Researcher: The target is an Hpt domain-containing protein from Spirochaetales.

Target sequence: MEKHTLNIENGLEMMGGDSELYCELIEEFLNTGDINIEELTNLAKTNNYEKAASKVHRIKGSSAAIGGERLQEICAQAEAIFRRKTDGDPIILLPEIDKRYKEFVAELKKALEKLK

Starting binder: SERLESRGFLIEDLAEIARAFARQAVERGAIDLDDPGDRELAAKAGQLVAVVFRRHPELRERPSLAGIERELRRALYRIVIRGEDIEDVLAAR

Co-folded model of the target and the binder:
Amino acid sequence: MEKHTLNIENGLEMMGGDSELYCELIEEFLNTGDINIEELTNLAKTNNYEKAASKVHRIKGSSAAIGGERLQEICAQAEAIFRRKTDGDPIILLPEIDKRYKEFVAELKKALEKLK
Amino acid sequence: SERLESRGFLIEDLAEIARAFARQAVERGAIDLDDPGDRELAAKAGQLVAVVFRRHPELRERPSLAGIERELRRALYRIVIRGEDIEDVLAAR
């Protein structure tokens, strides 16, 4: 199954087809700026894996709810590593999280232009 | 309409919205029921219907979906998906 940077149809469906609400939640996501790669990096380097896991868990959930499937996917992978459910170095994933986050932001801004 | 809609269909419609939202959240991976925190958040979905009526007590006498459905979905997103504190979300309205 292909993963979308932004799946507008799925995000709208989550909100009952209410495009005004969907746009409102997109704007909220953009304005809060919940992803801080420097913070995640510092948490990973200082072995604060539980905090890092909590932060990527929330990003994963918010991304999924508004249709950010690619960001959701990489955050889920990072979370599994931070919680030691999967082997790996989660620091290796942080550049990809940052890249997919920036792509997601760009698509969200385009979606606002179309839906408003 | 005050007639048919006063049979309590509004409560059931709002409850179905909350249940559907929680189900979709699980299906989409927005919440994970293997995570104890997410289980607690999903349980709060049912509480939000009661919250709507606490903030809008007039709806028990004059049921209307106008605007309330959006308010419920907004609260569901903030509490269930983002994990915001229910009292903080209520105070913001």

Modeller: All structures and binding changes here are computed predictions, unconfirmed by measurement.

Researcher: Do the binder substitutions p.Gln24Glu and p.Arg70Glu help or hurt?

Modeller: They are predicted to hurt, so the starting design remains the parent, our best so far. In helix 4, Arg70 forms salt bridges with target Asp18 and Glu20, whereas Glu70 sits near acidic Asp18 and Glu24. In helix 1, Glu24 keeps the contact with target Met14 but approaches Glu13. Charge repulsion could contribute at either site.

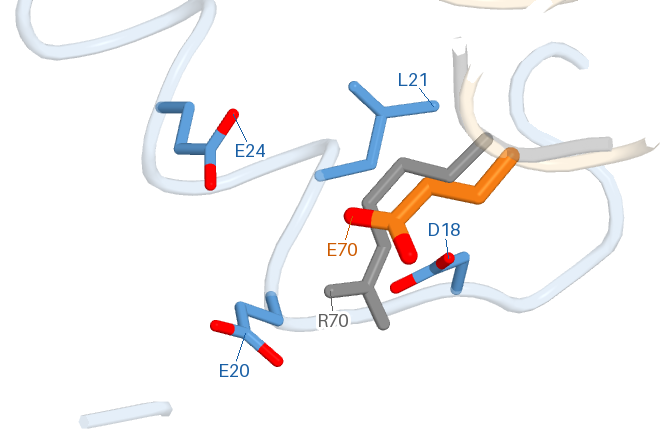
p.Arg70Glu near target Asp18, Glu20 and Glu24, with the old side chain gray, the new orange and target residues blue. Throughout, dashed lines are the polar contacts of just the one model drawn; the description keeps to bonds found in a majority of the models.

Researcher: Is the variant with p.Arg70Tyr and p.Val80Phe worse at binding than the parent?

Modeller: No, they are predicted to be comparable, and the parent stays. Tyr70 gives up the salt bridges but lies along the same patch and hydrogen-bonds to target Glu24, which may compensate. Phe80, also in helix 4, only grazes target Arg58.

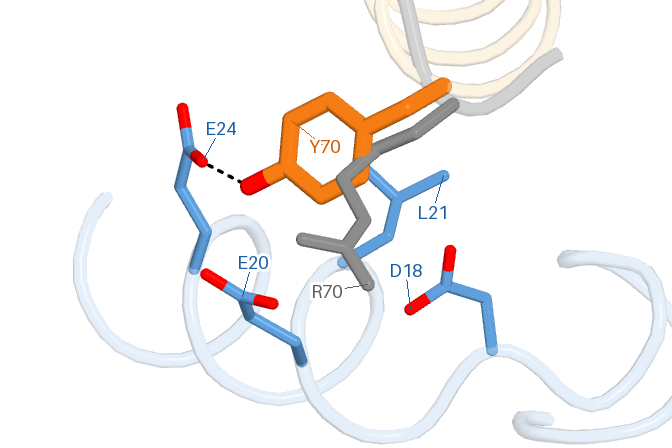
p.Arg70Tyr beside target Asp18, Glu20, Leu21 and Glu24.

Researcher: How would p.Arg74Pro and p.Tyr77Arg change the interaction?

Modeller: They would greatly weaken it in the model, which finds no reliable arrangement. In the parent's helix 4, Arg74 pairs with target Glu24, and Tyr77 rests against Leu25, Ala65 and Ile66. Proline may disrupt the helix, while arginine brings charge to a nonpolar patch.

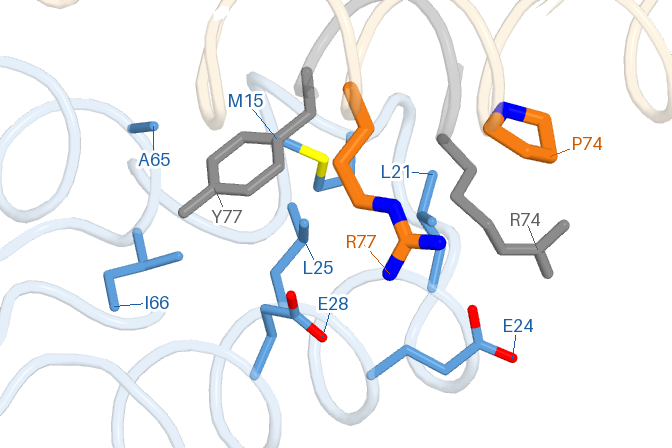
p.Arg74Pro and p.Tyr77Arg with target Glu24, Leu25, Ala65 and Ile66.

Researcher: Briefly, what is the expected effect of p.Ala30Asp and p.Arg70Ala?

Modeller: They are expected to diminish binding. Loop residue Ala30 nestles against target Gly61 and Ala65; aspartate shifts toward Ala64 and Ala65, which offer no countercharge. Ala70 loses arginine's salt bridges and scarcely reaches the target. Either could be costly.

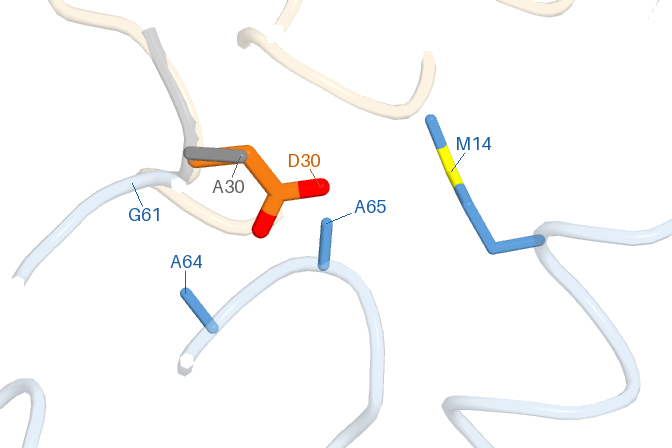
p.Ala30Asp beside target Gly61, Ala64 and Ala65.

Researcher: Will p.Asp35Asn and p.Arg74Phe let the binder engage more strongly?

Modeller: No, less strongly, by prediction. Loop residue Asn35 escapes repulsion from target Glu79 but forfeits the salt bridge to Arg83. Phe74 touches target Leu21, Leu25 and Glu28 but cannot pair with Glu24. The added packing apparently fails to offset these losses.

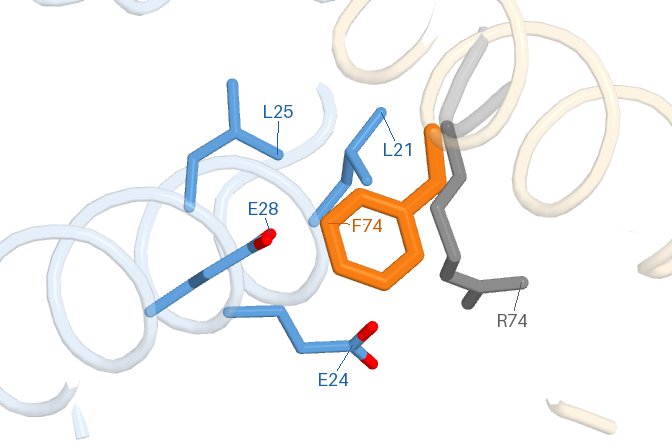
p.Arg74Phe among target Leu21, Glu24, Leu25 and Glu28.

Researcher: Would the variant with p.Arg74Met and p.Arg82Gly bind less well than the parent?

Modeller: Yes, less well in the model. Met74 still lies against target Leu21 and Glu24 and adds Leu25, but has no charge. Gly82 loses helix 4's salt bridge from that position to target Glu28. Removing both positive charges probably suits this acidic face poorly.

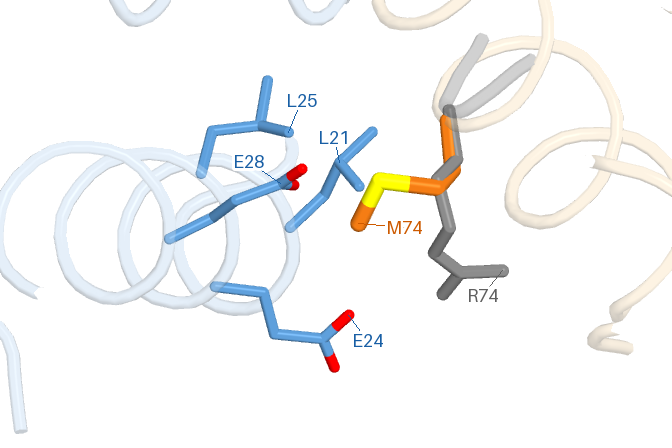
p.Arg74Met beside target Leu21, Glu24 and Leu25.

Researcher: Do p.Arg28Leu and p.Arg74Thr help or hurt?

Modeller: They are predicted to hurt. Arg28, in helix 1, hydrogen-bonds to the backbone of target Asn10 and pairs with Glu13. Leucine can do neither, although it touches Asn10 and Met14 and keeps a backbone bond to Gln72. Thr74 only brushes target Leu21, so both sites lose polar contacts.

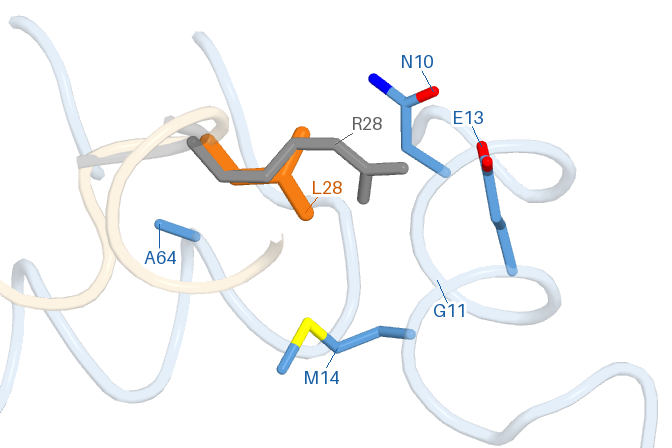
p.Arg28Leu near target Asn10, Glu13 and Met14.

Researcher: Is the variant with p.Asp38Ser and p.Ile81Tyr worse at binding?

Modeller: Yes, it is predicted to be far worse, with no dependable placement. Asp38, in helix 2, normally hydrogen-bonds to target His57. Ile81, in helix 4, meets target Ala65 and bonds through its backbone to Arg58. Serine may be too short, or tyrosine too bulky.

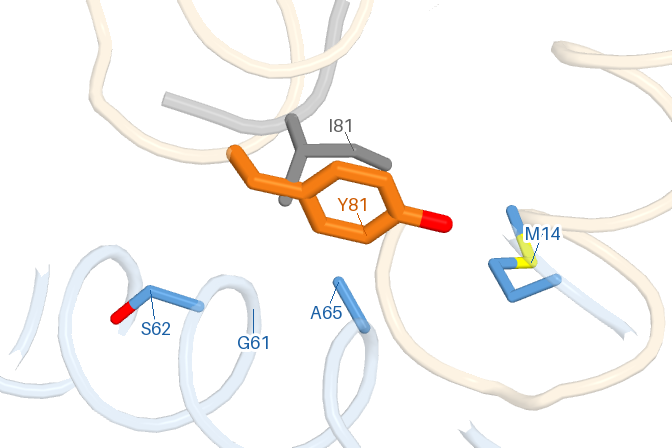
p.Ile81Tyr with target Gly61, Ser62 and Ala65.

Researcher: How would p.Arg70Tyr and p.Ile81Val change the interaction?

Modeller: They would weaken it greatly, by prediction. Tyr70 again bonds to target Glu24, while Val81 keeps the backbone bond to Arg58 and touches Gly61 and Ala65. These contacts don't explain the drop. Since Tyr70 was tolerated in an earlier trial, suspicion falls on the smaller side chain at 81.

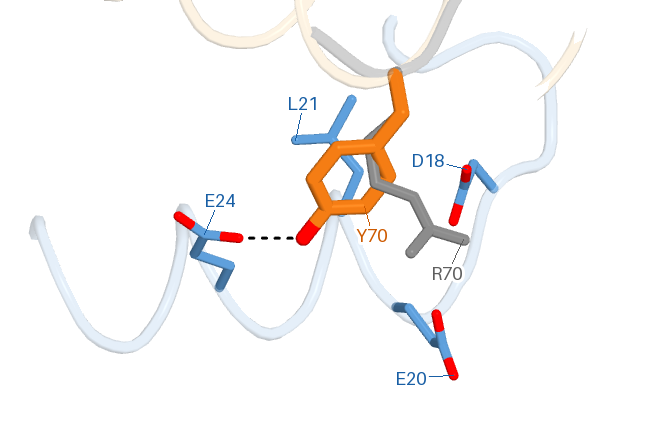
p.Arg70Tyr near target Asp18, Glu20, Leu21 and Glu24.

Researcher: What is the expected effect of p.Arg28Trp and p.Arg73Ile?

Modeller: They are expected to diminish binding sharply. Trp28 trades arginine's polar bonds for contact with target Met14, Met15 and Ala65, and binder Phe21 and Gln24 lose Met14. In helix 4, Arg73 spans target Met15, Gly16 and Leu21, but isoleucine reaches only Leu21. Greater hydrophobicity seems a poor replacement for arginine's reach and bonding.

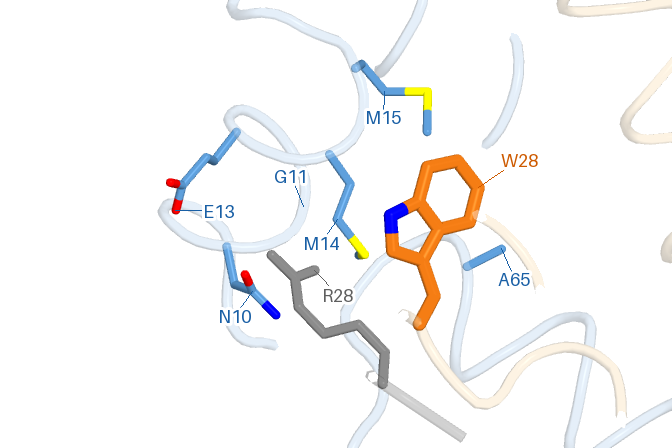
p.Arg28Trp among target Asn10, Glu13, Met14, Met15 and Ala65.

Researcher: Will p.Ala30Glu and p.Asp38Glu let the binder engage more strongly?

Modeller: No, much less strongly in the model, which cannot place the binder with confidence. Glu30 may be too large and charged for alanine's spot against target Gly61 and Ala65. Glu38 lengthens the side chain that bonds to target His57. This trial cannot separate the two.

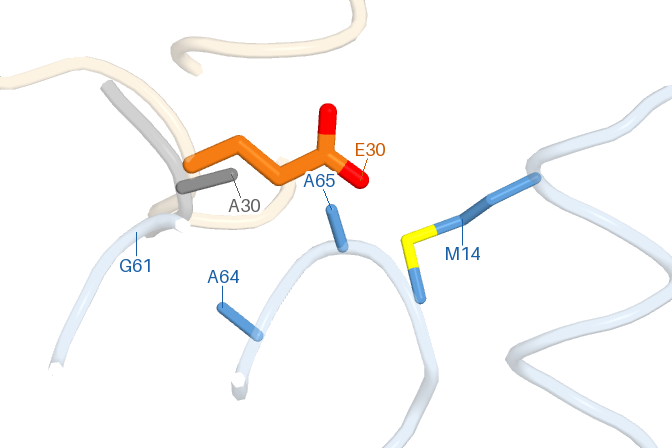
p.Ala30Glu with target Gly61, Ala64 and Ala65.

Researcher: Would the variant with p.Gln24Gly and p.Arg73Ser bind less well?

Modeller: Yes, it is predicted to. Gly24 largely loses target Met14, and Ser73 keeps Leu21 but loses Met15 and Gly16. Both probably leave the methionines less covered, and glycine may also loosen helix 1.

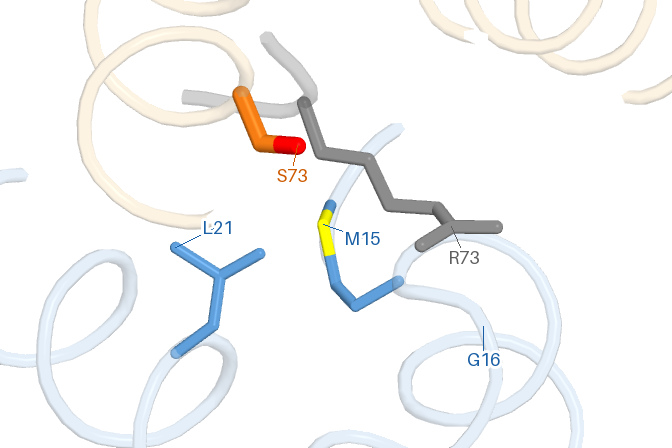
p.Arg73Ser beside target Met15, Gly16 and Leu21.

Researcher: Do p.Ser6Gly and p.Tyr77Phe help or hurt?

Modeller: They are predicted to help, and this variant becomes the parent. Loop position 6 has no steady target contact either way. Phe77 retains tyrosine's contacts with target Leu25, Ala65 and Ile66, and binder Arg73 gains a hydrogen bond to the backbone of target Met14. Shedding the hydroxyl plausibly suits this nonpolar patch, though Gly6 could contribute indirectly.

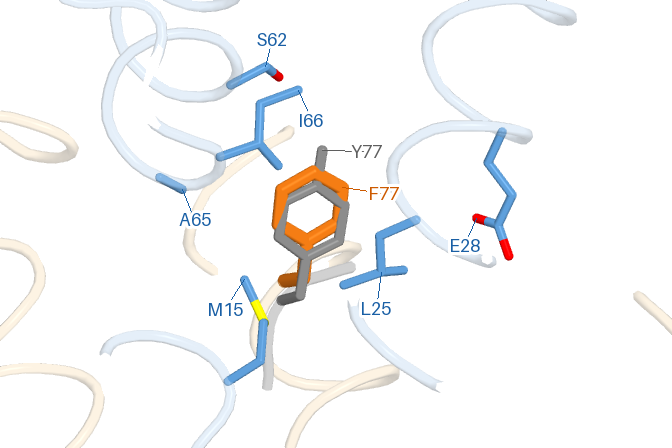
p.Tyr77Phe against target Leu25, Ala65 and Ile66.

Researcher: Is the variant with p.Asp32Asn and p.Asp38Glu worse at binding than this parent?

Modeller: No, they are predicted to be comparable, so neither substitution is kept. Loop residue 32 loses only glancing contact with target His57 and Lys60. Glu38 preserves the hydrogen bond to His57 and this parent's salt bridge to Arg58. That tolerance points to Glu30 in the earlier collapse, although the parents differ.

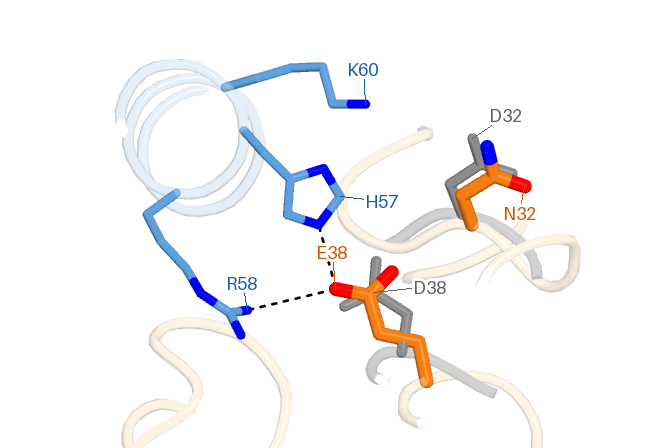
p.Asp32Asn and p.Asp38Glu near target His57, Arg58 and Lys60.

Researcher: How would p.Arg28His and p.Ala30Tyr change the interaction?

Modeller: They would weaken it, by prediction. His28 loses target Asn10 and Glu13 and only skims Gln72. Tyr30 keeps target Ala64 and Ala65 and exchanges Gly61 for Met14. The ring apparently cannot make up for arginine's lost bonds, and may itself fit poorly.

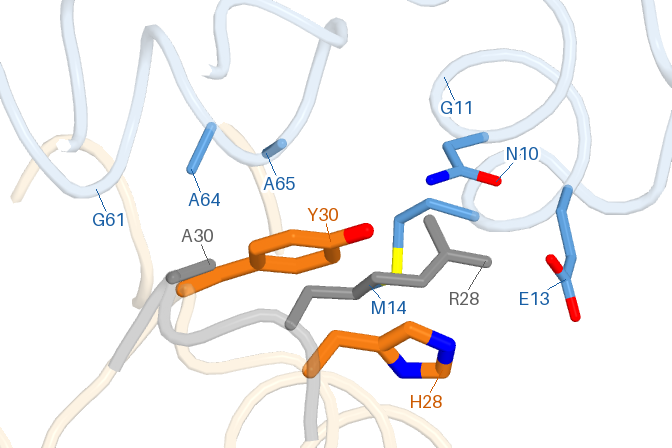
p.Arg28His and p.Ala30Tyr around target Asn10, Glu13, Met14 and Ala65.

Researcher: What is the expected effect of p.Asp35Tyr and p.Val80Leu?

Modeller: They are expected to enhance binding, and both pass into the new parent. Tyr35 gives up the salt bridge to target Arg83 but lies against His57, Glu79 and Arg83 without aspartate's repulsion from Glu79. Binder Asp32 also pairs with target Lys60. Leu80 just grazes target Arg58 and Ser62, so the ring's broad contact is the likelier cause, though it isn't isolated.

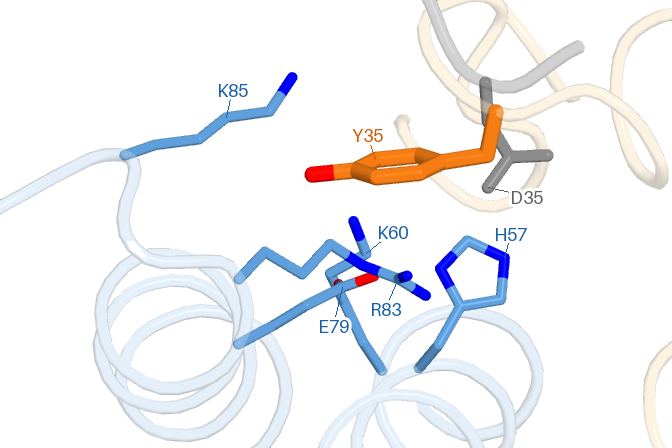
p.Asp35Tyr against target His57, Glu79 and Arg83.

Researcher: Will p.Arg70His and p.Phe77Arg let the binder engage more strongly?

Modeller: No, less strongly in the model. Arg70 makes little contact in this parent, and histidine adds a hydrogen bond to target Asp18. Arg77 keeps target Met15, Leu25 and Ala65 but loses Met14. Placing a charge among those nonpolar residues is the more plausible cost.

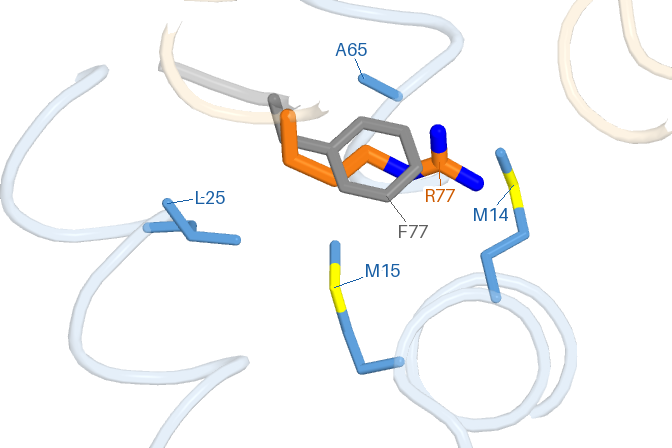
p.Phe77Arg among target Met14, Met15, Leu25 and Ala65.

Researcher: Would the variant with p.Arg74Asn and p.Phe77Ile bind less well?

Modeller: No, about as well, by prediction, and the parent stays. Ile77 also loses target Met14 but keeps the patch nonpolar, suggesting that a ring is optional. Asn74 retains target Leu21 and drops the salt bridge to Glu24, which binder Arg70 takes over, perhaps compensating.

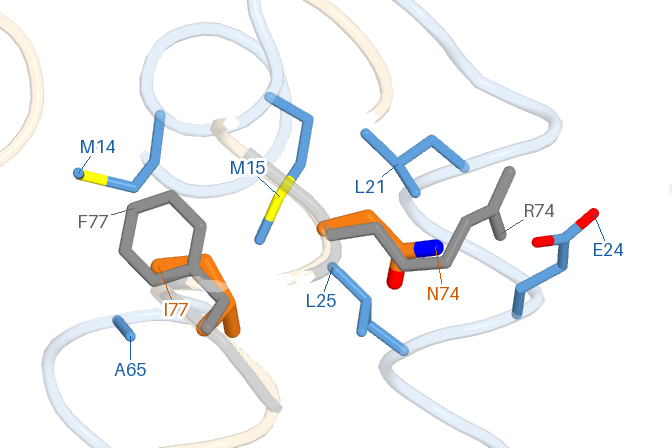
p.Arg74Asn and p.Phe77Ile near target Met15, Leu21, Glu24 and Leu25.

Researcher: Do p.Arg28Met and p.Arg73Lys help or hurt?

Modeller: They are predicted to hurt badly, and the binder shifts position. Met28 leaves target Asn10, Glu13 and Gln72 for Gly61 and Ala65. Lys73 keeps its charge but loses the hydrogen bond to target Met14's backbone and makes only faint contacts. The arginines' bonds may help hold the binder in place.

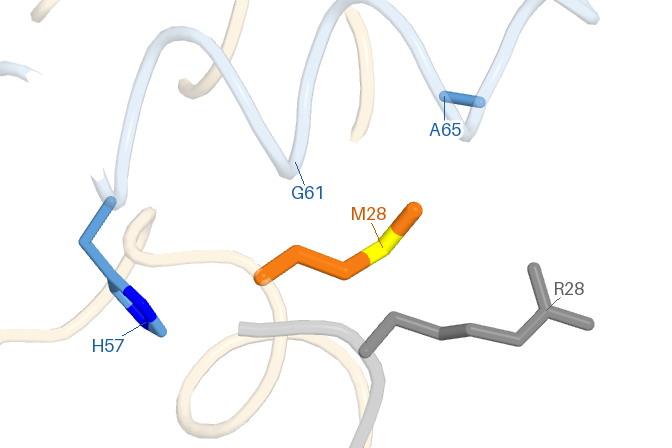
p.Arg28Met near target Gly61 and Ala65, with the old binder overlaid on the new pose.

Researcher: Which design is best overall?

Modeller: The one carrying p.Ser6Gly, p.Asp35Tyr, p.Tyr77Phe and p.Val80Leu. It is predicted to bind far better than the start, with a confidently modelled interface.

Final binder: SERLEGRGFLIEDLAEIARAFARQAVERGAIDLDYPGDRELAAKAGQLVAVVFRRHPELRERPSLAGIERELRRALFRILIRGEDIEDVLAAR

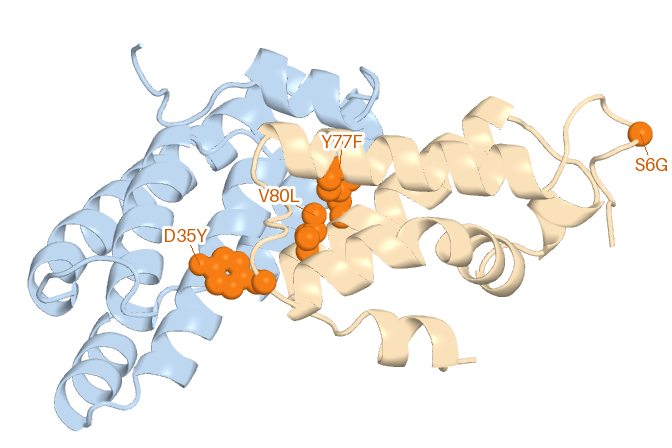
The final complex, with the target pale blue, the binder pale orange and side chains that differ from the start as orange spheres.

Researcher: What does this target want from a binder?

Modeller: With the caveat that substitutions came in pairs, the predictions favor a nonpolar center bordered by long, polar side chains. Binder position 77 suits phenylalanine or isoleucine against target Met15, Leu25 and Ala65. They favor keeping isoleucine at 81, against target Leu25, Phe29 and Ser62, and alanine at 30, beside Ala64 and Ala65.

Around that center, they favor binder Arg28 for target Asn10 and Glu13, Arg73 for the Met14 backbone, and positive charge facing Glu24 and Glu28, supplied here by Arg74 and Arg82. Target His57 is served by tyrosine at binder position 35 and either acidic side chain at 38.

They disfavor charge at binder position 77, large or acidic residues at 30, resizing 81, replacing the arginines at 28 and 73, proline in helix 4, and new acids facing the target's acidic patches.